The target is a Tat pathway signal sequence domain protein from Alphaproteobacteria.

Target sequence: MDSRQNAGPCPPVAALYDASRIVEFSGDSNSFNEISYTGEITGVELVCRYLDDQPMRAEVEIDFAFGKGPQADSNRHTYRYWVAVTRRSSKVLAKQYFTVDANFAGNTVDGRREVIQDILVPRADETISGSNFEVIVGFDLTDEQLAFNREGRRFRLDAGS

Starting minibinder sequence: MEKEFVKKKAKEFISFLEKNGYKLKGTLIFEPRKEKNGFIRYRIYFQMRKKDDLYFFTKAFYYKR

All structures and effects on binding described here are computed predictions, and none has been measured.

## Variant 1

Q: The binder's Q47, on strand 2, rests against target Y17, while its loop residues M1 and K25 make no lasting contact. Is binding up, down or flat after M1D/K25L/Q47F?

A: Sharply down, in the prediction. No reliable complex emerges, so contacts cannot explain the loss. Q47F is the only edit at the interface, but the loop edits could also matter.

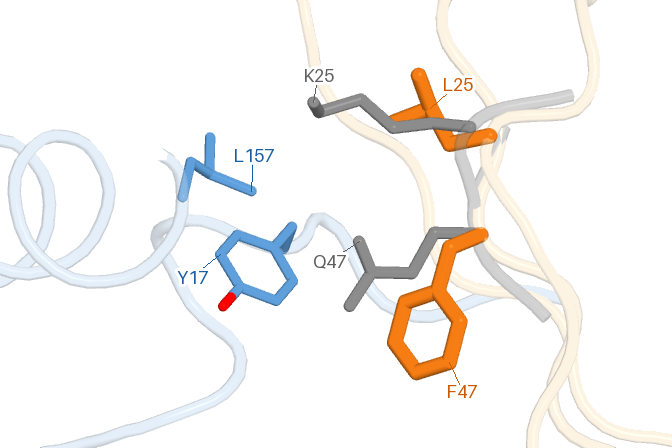
K25L and Q47F laid onto the earlier pose near target Y17 and L157, with old side chains gray, new ones orange and target residues blue. Dashes in these pictures mark polar contacts in a single prediction; some don't hold up in repeat predictions, and the text doesn't count them.

## Variant 2

Q: Binder K50 hydrogen-bonds to target S89, and binder K51 sits in a loop without a partner. On strand 3, L54 meets target Y17 through both backbone and side chain. Would K50I/K51R/L54E leave binding unaffected?

A: No, predicted binding drops steeply, and the binder's placement becomes uncertain. Isoleucine cannot form a side-chain hydrogen bond to S89, which may contribute, though no edit is isolated.

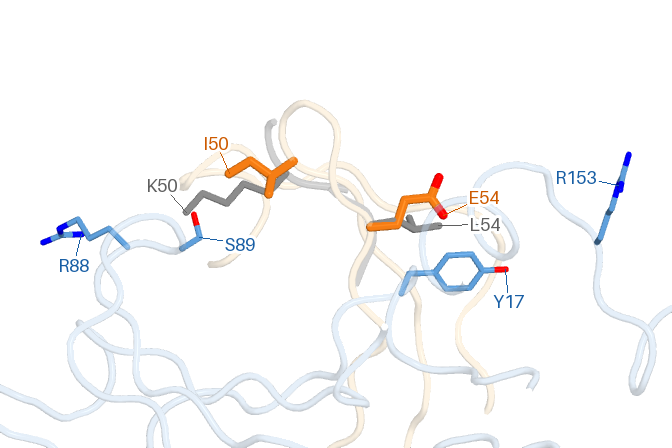
L54E and K50I, with target Y17, R88, S89 and R153.

## Variant 3

Q: Binder F57, on strand 3, covers target V13 and A14, and binder Q47 touches target Y17. How does Q47L/F57I compare with the best design so far, still the start?

A: It probably underperforms by a wide margin, with no dependable binding position. One possibility is that branched isoleucine covers these small target side chains less well than a flat ring.

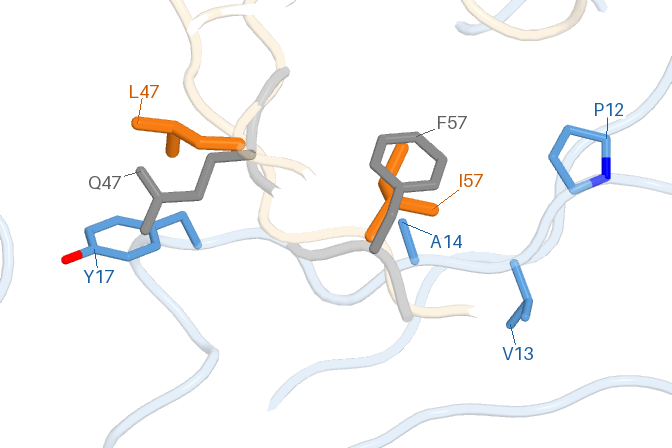
F57I and Q47L laid onto the earlier pose, with target P12, V13, A14 and Y17.

## Variant 4

Q: Binder T58 lies against target G43 and hydrogen-bonds to the backbone of target V44. Binder L54 pairs with target Y17, and K25 has no steady partner. Does K25G/L54I/T58F improve binding?

A: No, it is predicted to bind far worse, and no clear arrangement is found. Phenylalanine lacks threonine's hydroxyl and glycine may loosen the binder's loop, but these effects cannot be separated.

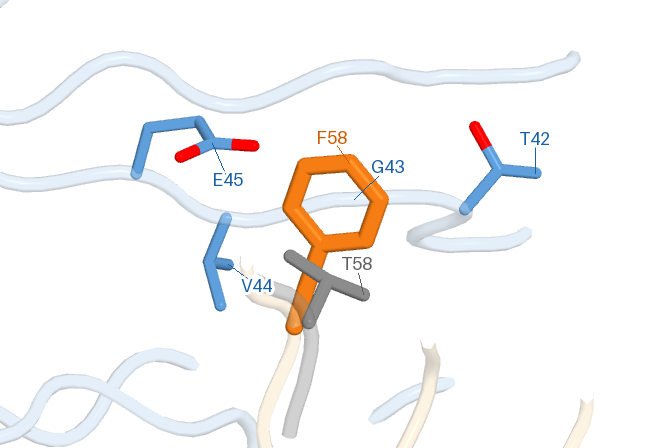
T58F laid onto the earlier pose, with target T42, G43, V44 and E45.

## Variant 5

Q: Binder R43, on strand 2, forms salt bridges with target E45 and D63, close to the positive target R113. Binder Y55 sits against target A14, L16 and I136. Is binding up, down or flat after R43N/Y55F?

A: Down, as modelled. F55 keeps the same hydrophobic partners, but N43 has no steady contact, and binder K50 loses its hydrogen bond to target S89. The likelier cause is R43N, since asparagine is short and uncharged.

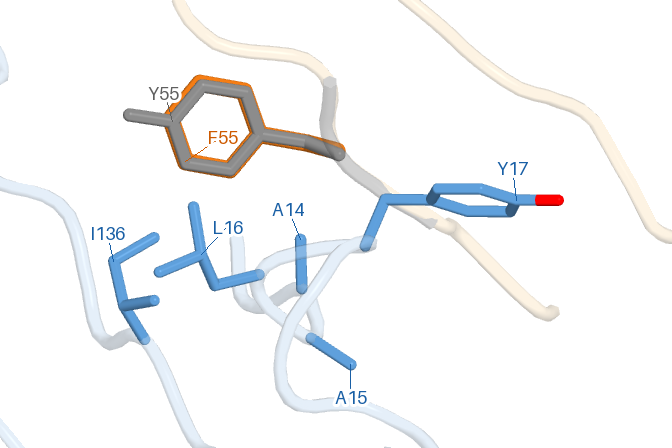
Y55F, with target A14, A15, L16, Y17 and I136.

## Variant 6

Q: Binder R49, on strand 2, makes no lasting target contact, and binder K59, on strand 3, only grazes target E45. Is it true that R49Y/K59Y would leave binding unaffected?

A: No, binding is expected to fall heavily. The complex is too uncertain to interpret, and the sparse original contacts do not explain why. Two new rings might disturb the binder's own sheet.

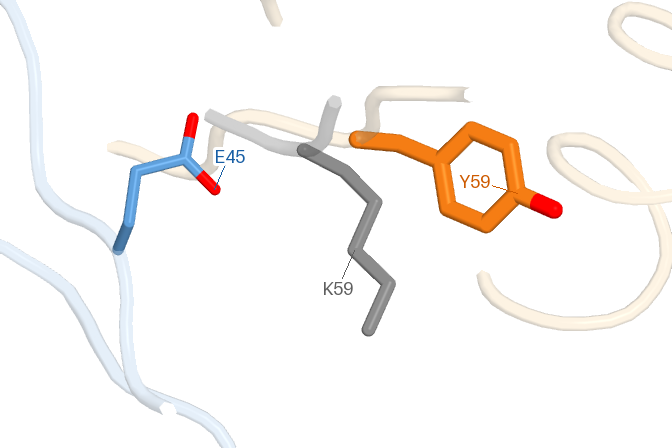
K59Y laid onto the earlier pose, beside target E45.

## Variant 7

Q: Binder T58 touches target G43 and bonds to the backbone of target V44, while the loop residue K51 has no regular partner. How does K51Q/T58H compare with the best design so far?

A: It probably falls far short, and the binder cannot be placed reliably. Histidine may be unable to reproduce threonine's backbone bond, although the loop edit cannot be ruled out.

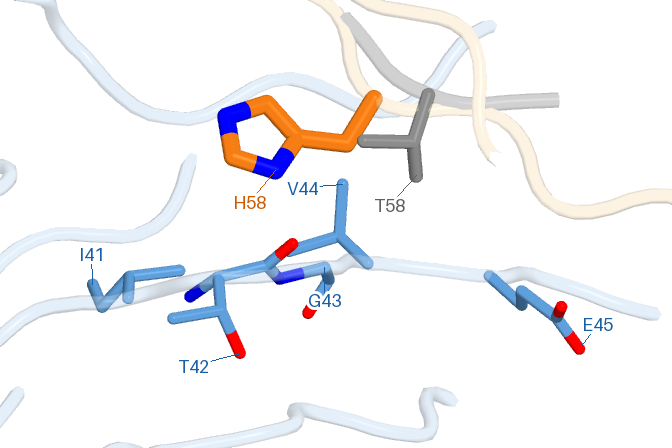
T58H, with target I41, T42, G43, V44 and E45.

## Variant 8

Q: Binder L54 and F56 form backbone hydrogen bonds with target Y17 and A15, respectively, and the F56 ring lies over target A15 and T42. Binder K25 has no steady contact. Does K25A/L54P/F56W make binding stronger?

A: No, computed binding is much weaker, with no trustworthy pose. Proline lacks the backbone NH used in strand pairing, and tryptophan may crowd the neighboring surface. Either could disrupt strand 3.

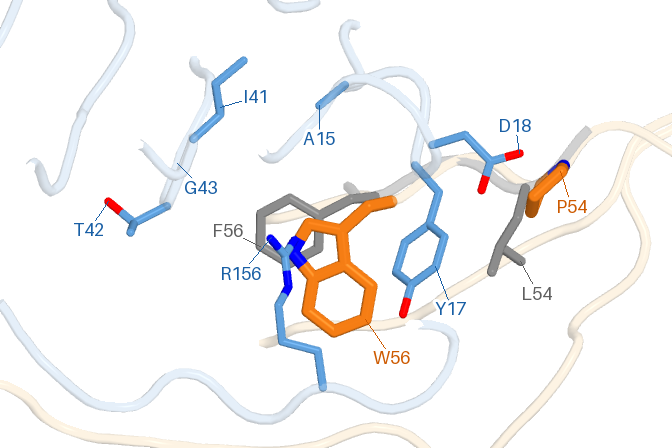
F56W and L54P, with target residues including A15, Y17 and T42.

## Variant 9

Q: Binder N20, on the helix, makes no lasting contact. Binder F56 pairs with the backbone of target A15 and leans on A15 and T42. Is binding up, down or flat after N20K/F56N?

A: Up, by a large predicted margin, and both edits are carried forward. K20 lies against target P12 and E134, forms a salt bridge with E134 and hydrogen-bonds to the backbone of target S131. N56 gives up the ring's packing but keeps the backbone bond. Lysine's reach and charge plausibly give the helix a new anchor, though neither edit is tested alone.

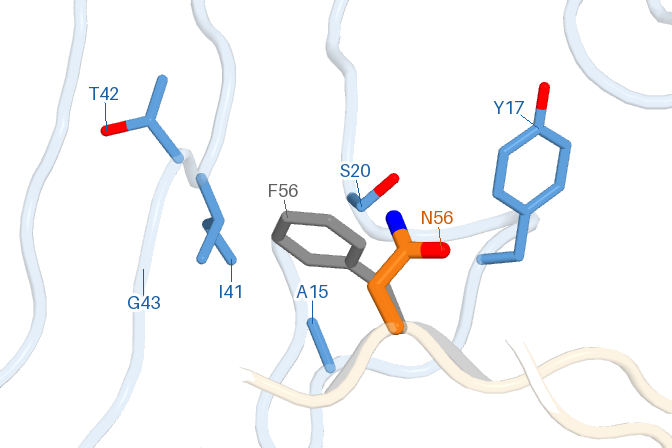
F56N, with target A15, Y17, S20, I41, T42 and G43.

## Variant 10

Q: Binder Y55 nestles against target A14, L16 and I136, and binder N56 pairs with target A15. Would Y55L/N56W leave binding unchanged?

A: No, predicted binding falls sharply, leaving no well-defined complex. Leucine may fill the hydrophobic patch less fully than a ring. Tryptophan at 56 also accompanies a large loss for the second time, so its bulk is suspect.

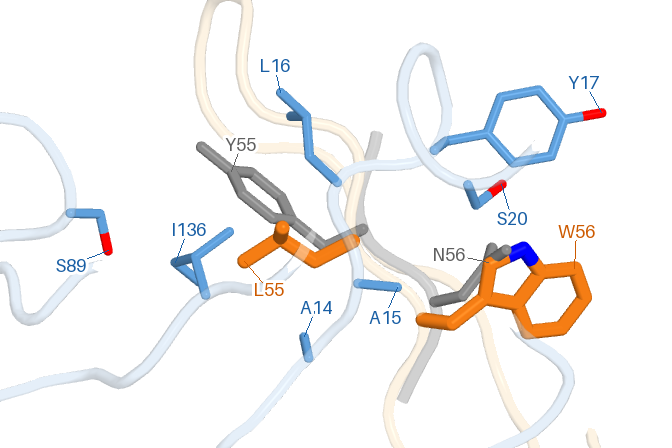
Y55L and N56W laid onto the earlier pose, with target residues including A14, A15, L16 and I136.

## Variant 11

Q: Binder Q47 now only brushes target Y17, F57 covers target V13 and A14, and T58 meets target G43 and V44. How does Q47I/F57Y/T58Y compare with the best design so far?

A: It probably matches it, and the edits are not kept. I47 presses against target Y17, and Y57 retains the old ring's partners. Y58 spreads over target T42, G43 and V44, moving its hydrogen bond to the backbone of target I41.

Elsewhere, binder N56 gains a bond to target S20. Binder R43 leaves target R113 and trades its salt bridges for a bond to the backbone of target T42. Gains and losses may cancel.

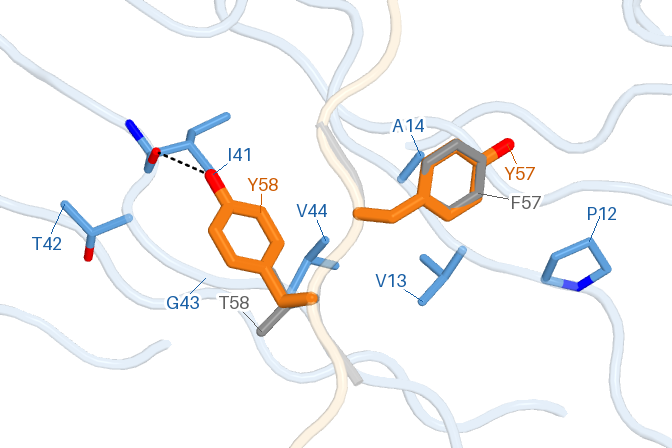
T58Y and F57Y, with target P12 to A14 and I41 to V44.

## Variant 12

Q: The binder's helix residue L17 rests on target P12, its Q47 grazes target Y17, and its T58 meets target G43 and V44. Does L17Y/Q47V/T58Y improve binding?

A: No, it is predicted to bind worse. The binder's new Y17 still touches P12, V47 meets target Y17, and Y58 and N56 make the same contacts as in variant 11. However, the pose shifts: binder F16 loses target P12 and S131, and K20 no longer lies against target E134. The larger residue at binder position 17 may push the helix away.

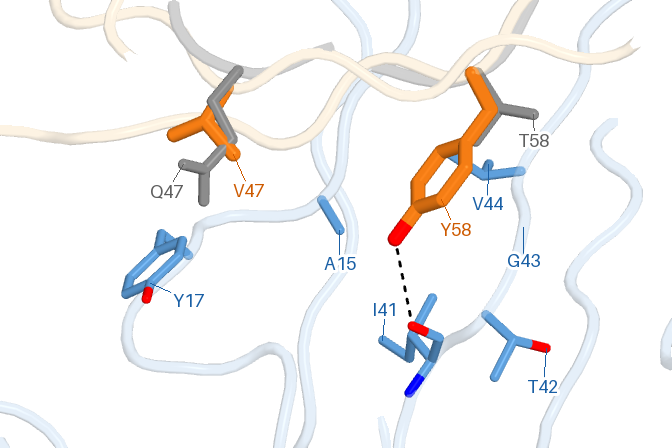
T58Y and Q47V, with target A15, Y17 and I41 to V44.

## Variant 13

Q: Binder F16 touches target P12 and S131, and K20 engages both of these and target E134. In a binder loop, Y22 hydrogen-bonds to target S89. Is binding up, down or flat after F16N/K20I/Y22S?

A: Far down, in the prediction, with no settled placement. Removing a packing ring, a charge and a long hydrogen-bonding side chain together probably weakens the grip around the helix, though each edit's share is unknown.

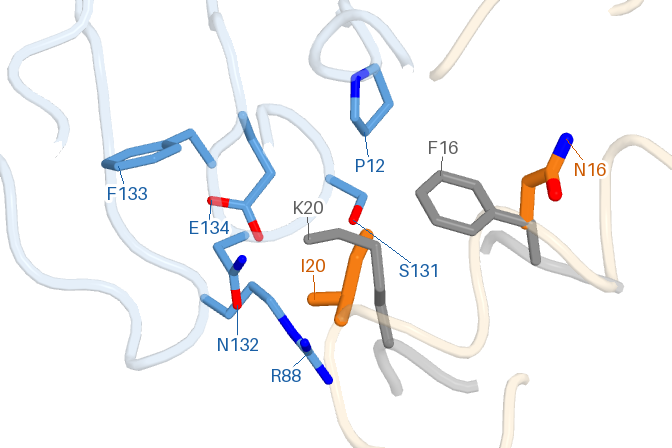
K20I and F16N, with target P12, R88 and S131 to E134.

## Variant 14

Q: Along binder strand 3, L54 touches target Y17 and R153, Y55 meets target A14, L16 and I136, and F57 covers target V13 and A14. Would L54K/Y55F/F57R leave binding unaffected?

A: No, a large drop is expected, and no convincing complex forms. Arginine would put a charge on a nonpolar patch, and lysine would sit near the positive R153. Both seem likelier causes than Y55F, which preserves its packing in variant 5.

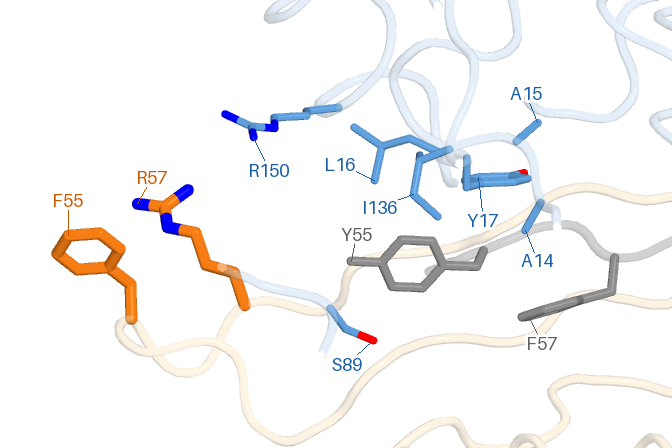
Y55F and F57R laid onto the earlier pose, with target residues including A14, L16 and I136.

## Variant 15

Q: Binder L17 touches target P12, and Y22 bonds to target S89. Binder R41 forms a salt bridge with target E45, near target R113. How does L17V/Y22A/R41E compare with the best design so far?

A: It probably does much worse, and its position on the target is unresolved. Alanine cannot keep the S89 bond, and glutamate could turn attraction to E45 into repulsion, even with R113 nearby.

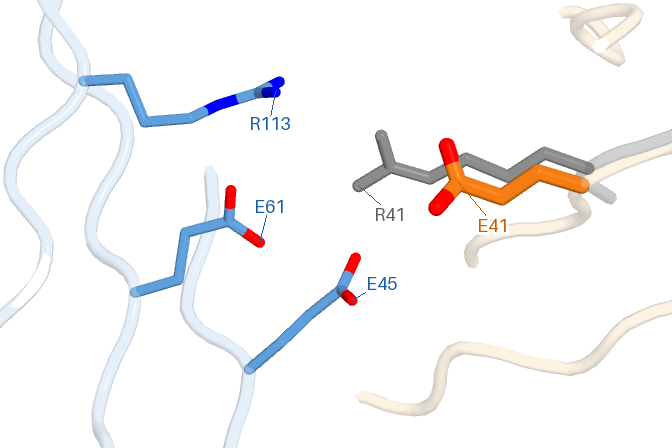
R41E laid onto the earlier pose, with target E45, E61 and R113.

## Variant 16

Q: Binder L17 rests on target P12, and D53, on strand 3, lies against target L16. Binder I44, on strand 2, has no steady target contact. Does L17V/I44V/D53F make binding stronger?

A: Yes, predicted binding goes up, and all three edits are carried forward. F53 keeps the L16 contact, V17 only skims P12, and binder V44 stays out of the interface. Binder Y62 gains a hydrogen bond to target E45. A nonpolar ring plausibly suits leucine better than aspartate does, but the gain belongs to the edits as a group.

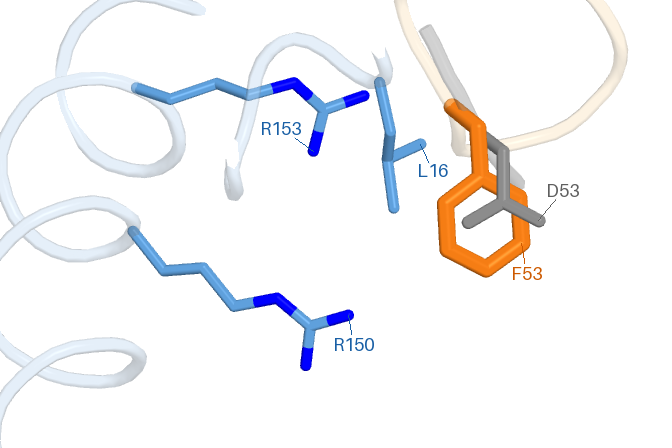
D53F, with target L16, R150 and R153.

## Variant 17

Q: Binder F13, on the helix, leans on target P12, and R43 forms salt bridges with target E45 and D63. The binder's loop residue D52 just reaches target R153. Is binding up, down or flat after F13A/R43M/D52E?

A: Steeply down, as computed, with no reliable bound arrangement. Alanine removes a ring from P12 and methionine cannot form salt bridges, so two separate anchors may weaken at once.

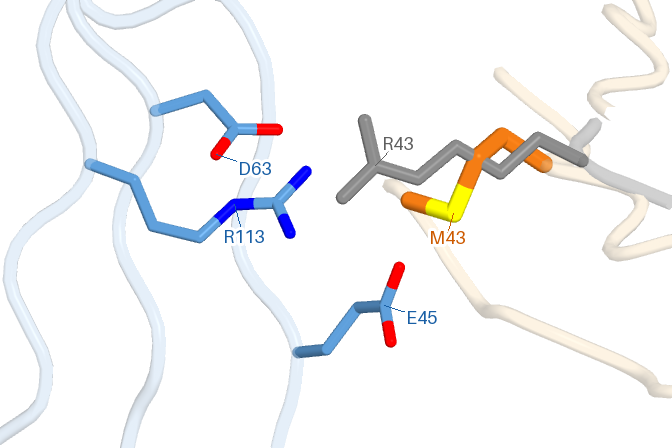
R43M laid onto the earlier pose, with target E45, D63 and R113.

## Variant 18

Q: Binder L54 pairs with the backbone of target Y17 and touches both Y17 and target R153. Binder Y55 sits against target A14, L16 and I136. Is it true that L54D/Y55F would leave binding unaffected?

A: Yes, predicted binding is essentially unaffected, and the edits are not kept. D54 loses the R153 contact but retains both interactions with Y17, and F55 keeps the same partners. This suggests that, in this design, backbone pairing matters more than leucine at 54, and the ring more than the hydroxyl at 55.

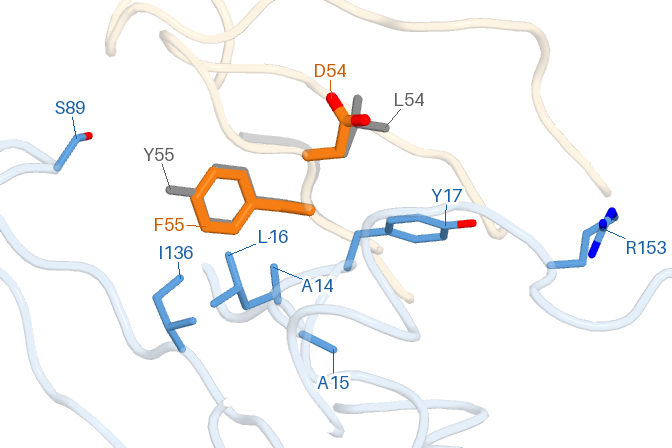
Y55F and L54D, with target residues including A14, L16, Y17, I136 and R153.

## What this target wants

The best design overall is variant 16, which carries L17V/N20K/I44V/D53F/F56N and is predicted to bind far better than the start.

Final sequence: MEKEFVKKKAKEFISFVEKKGYKLKGTLIFEPRKEKNGFIRYRVYFQMRKKDFLYNFTKAFYYKR

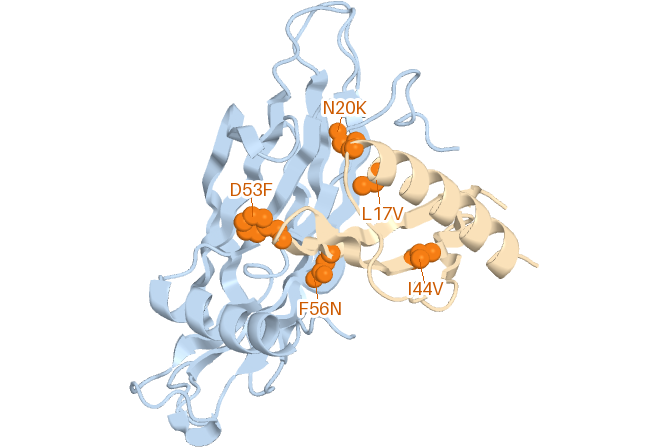
The whole final complex, with the target pale blue, the binder pale orange and side chains that differ from the start as orange spheres.

The predictions favor a binder strand whose backbone pairs with target Y17 and A15 through positions 54 and 56. Leucine or aspartate serves at 54, and asparagine at 56. Between and beside them, aromatic rings cover nonpolar surface: F53 on target L16, tyrosine or phenylalanine at 55 on target A14, L16 and I136, and either ring at 57 on target V13 and A14. Position 58 appears to prefer a hydroxyl that reaches the target backbone, from threonine or, in one combination, tyrosine.

On the binder's helix, the predictions favor F13 and F16 around target P12, a modest aliphatic residue at 17, and K20 reaching target E134 and S131. Binder Y22 and K50 supply hydrogen bonds to target S89, while binder R43 pairs with the acidic target E45 and D63, and Y62 also bonds to E45.

Predicted binding suffers in variants that remove the rings at binder positions 13, 16, 22, 55 or 57, neutralize R43, reverse the charge at 41, or introduce proline at 54, tryptophan at 56, or phenylalanine or histidine at 58. Every variant combines edits, so these are choices to be wary of, and their individual costs remain uncertain.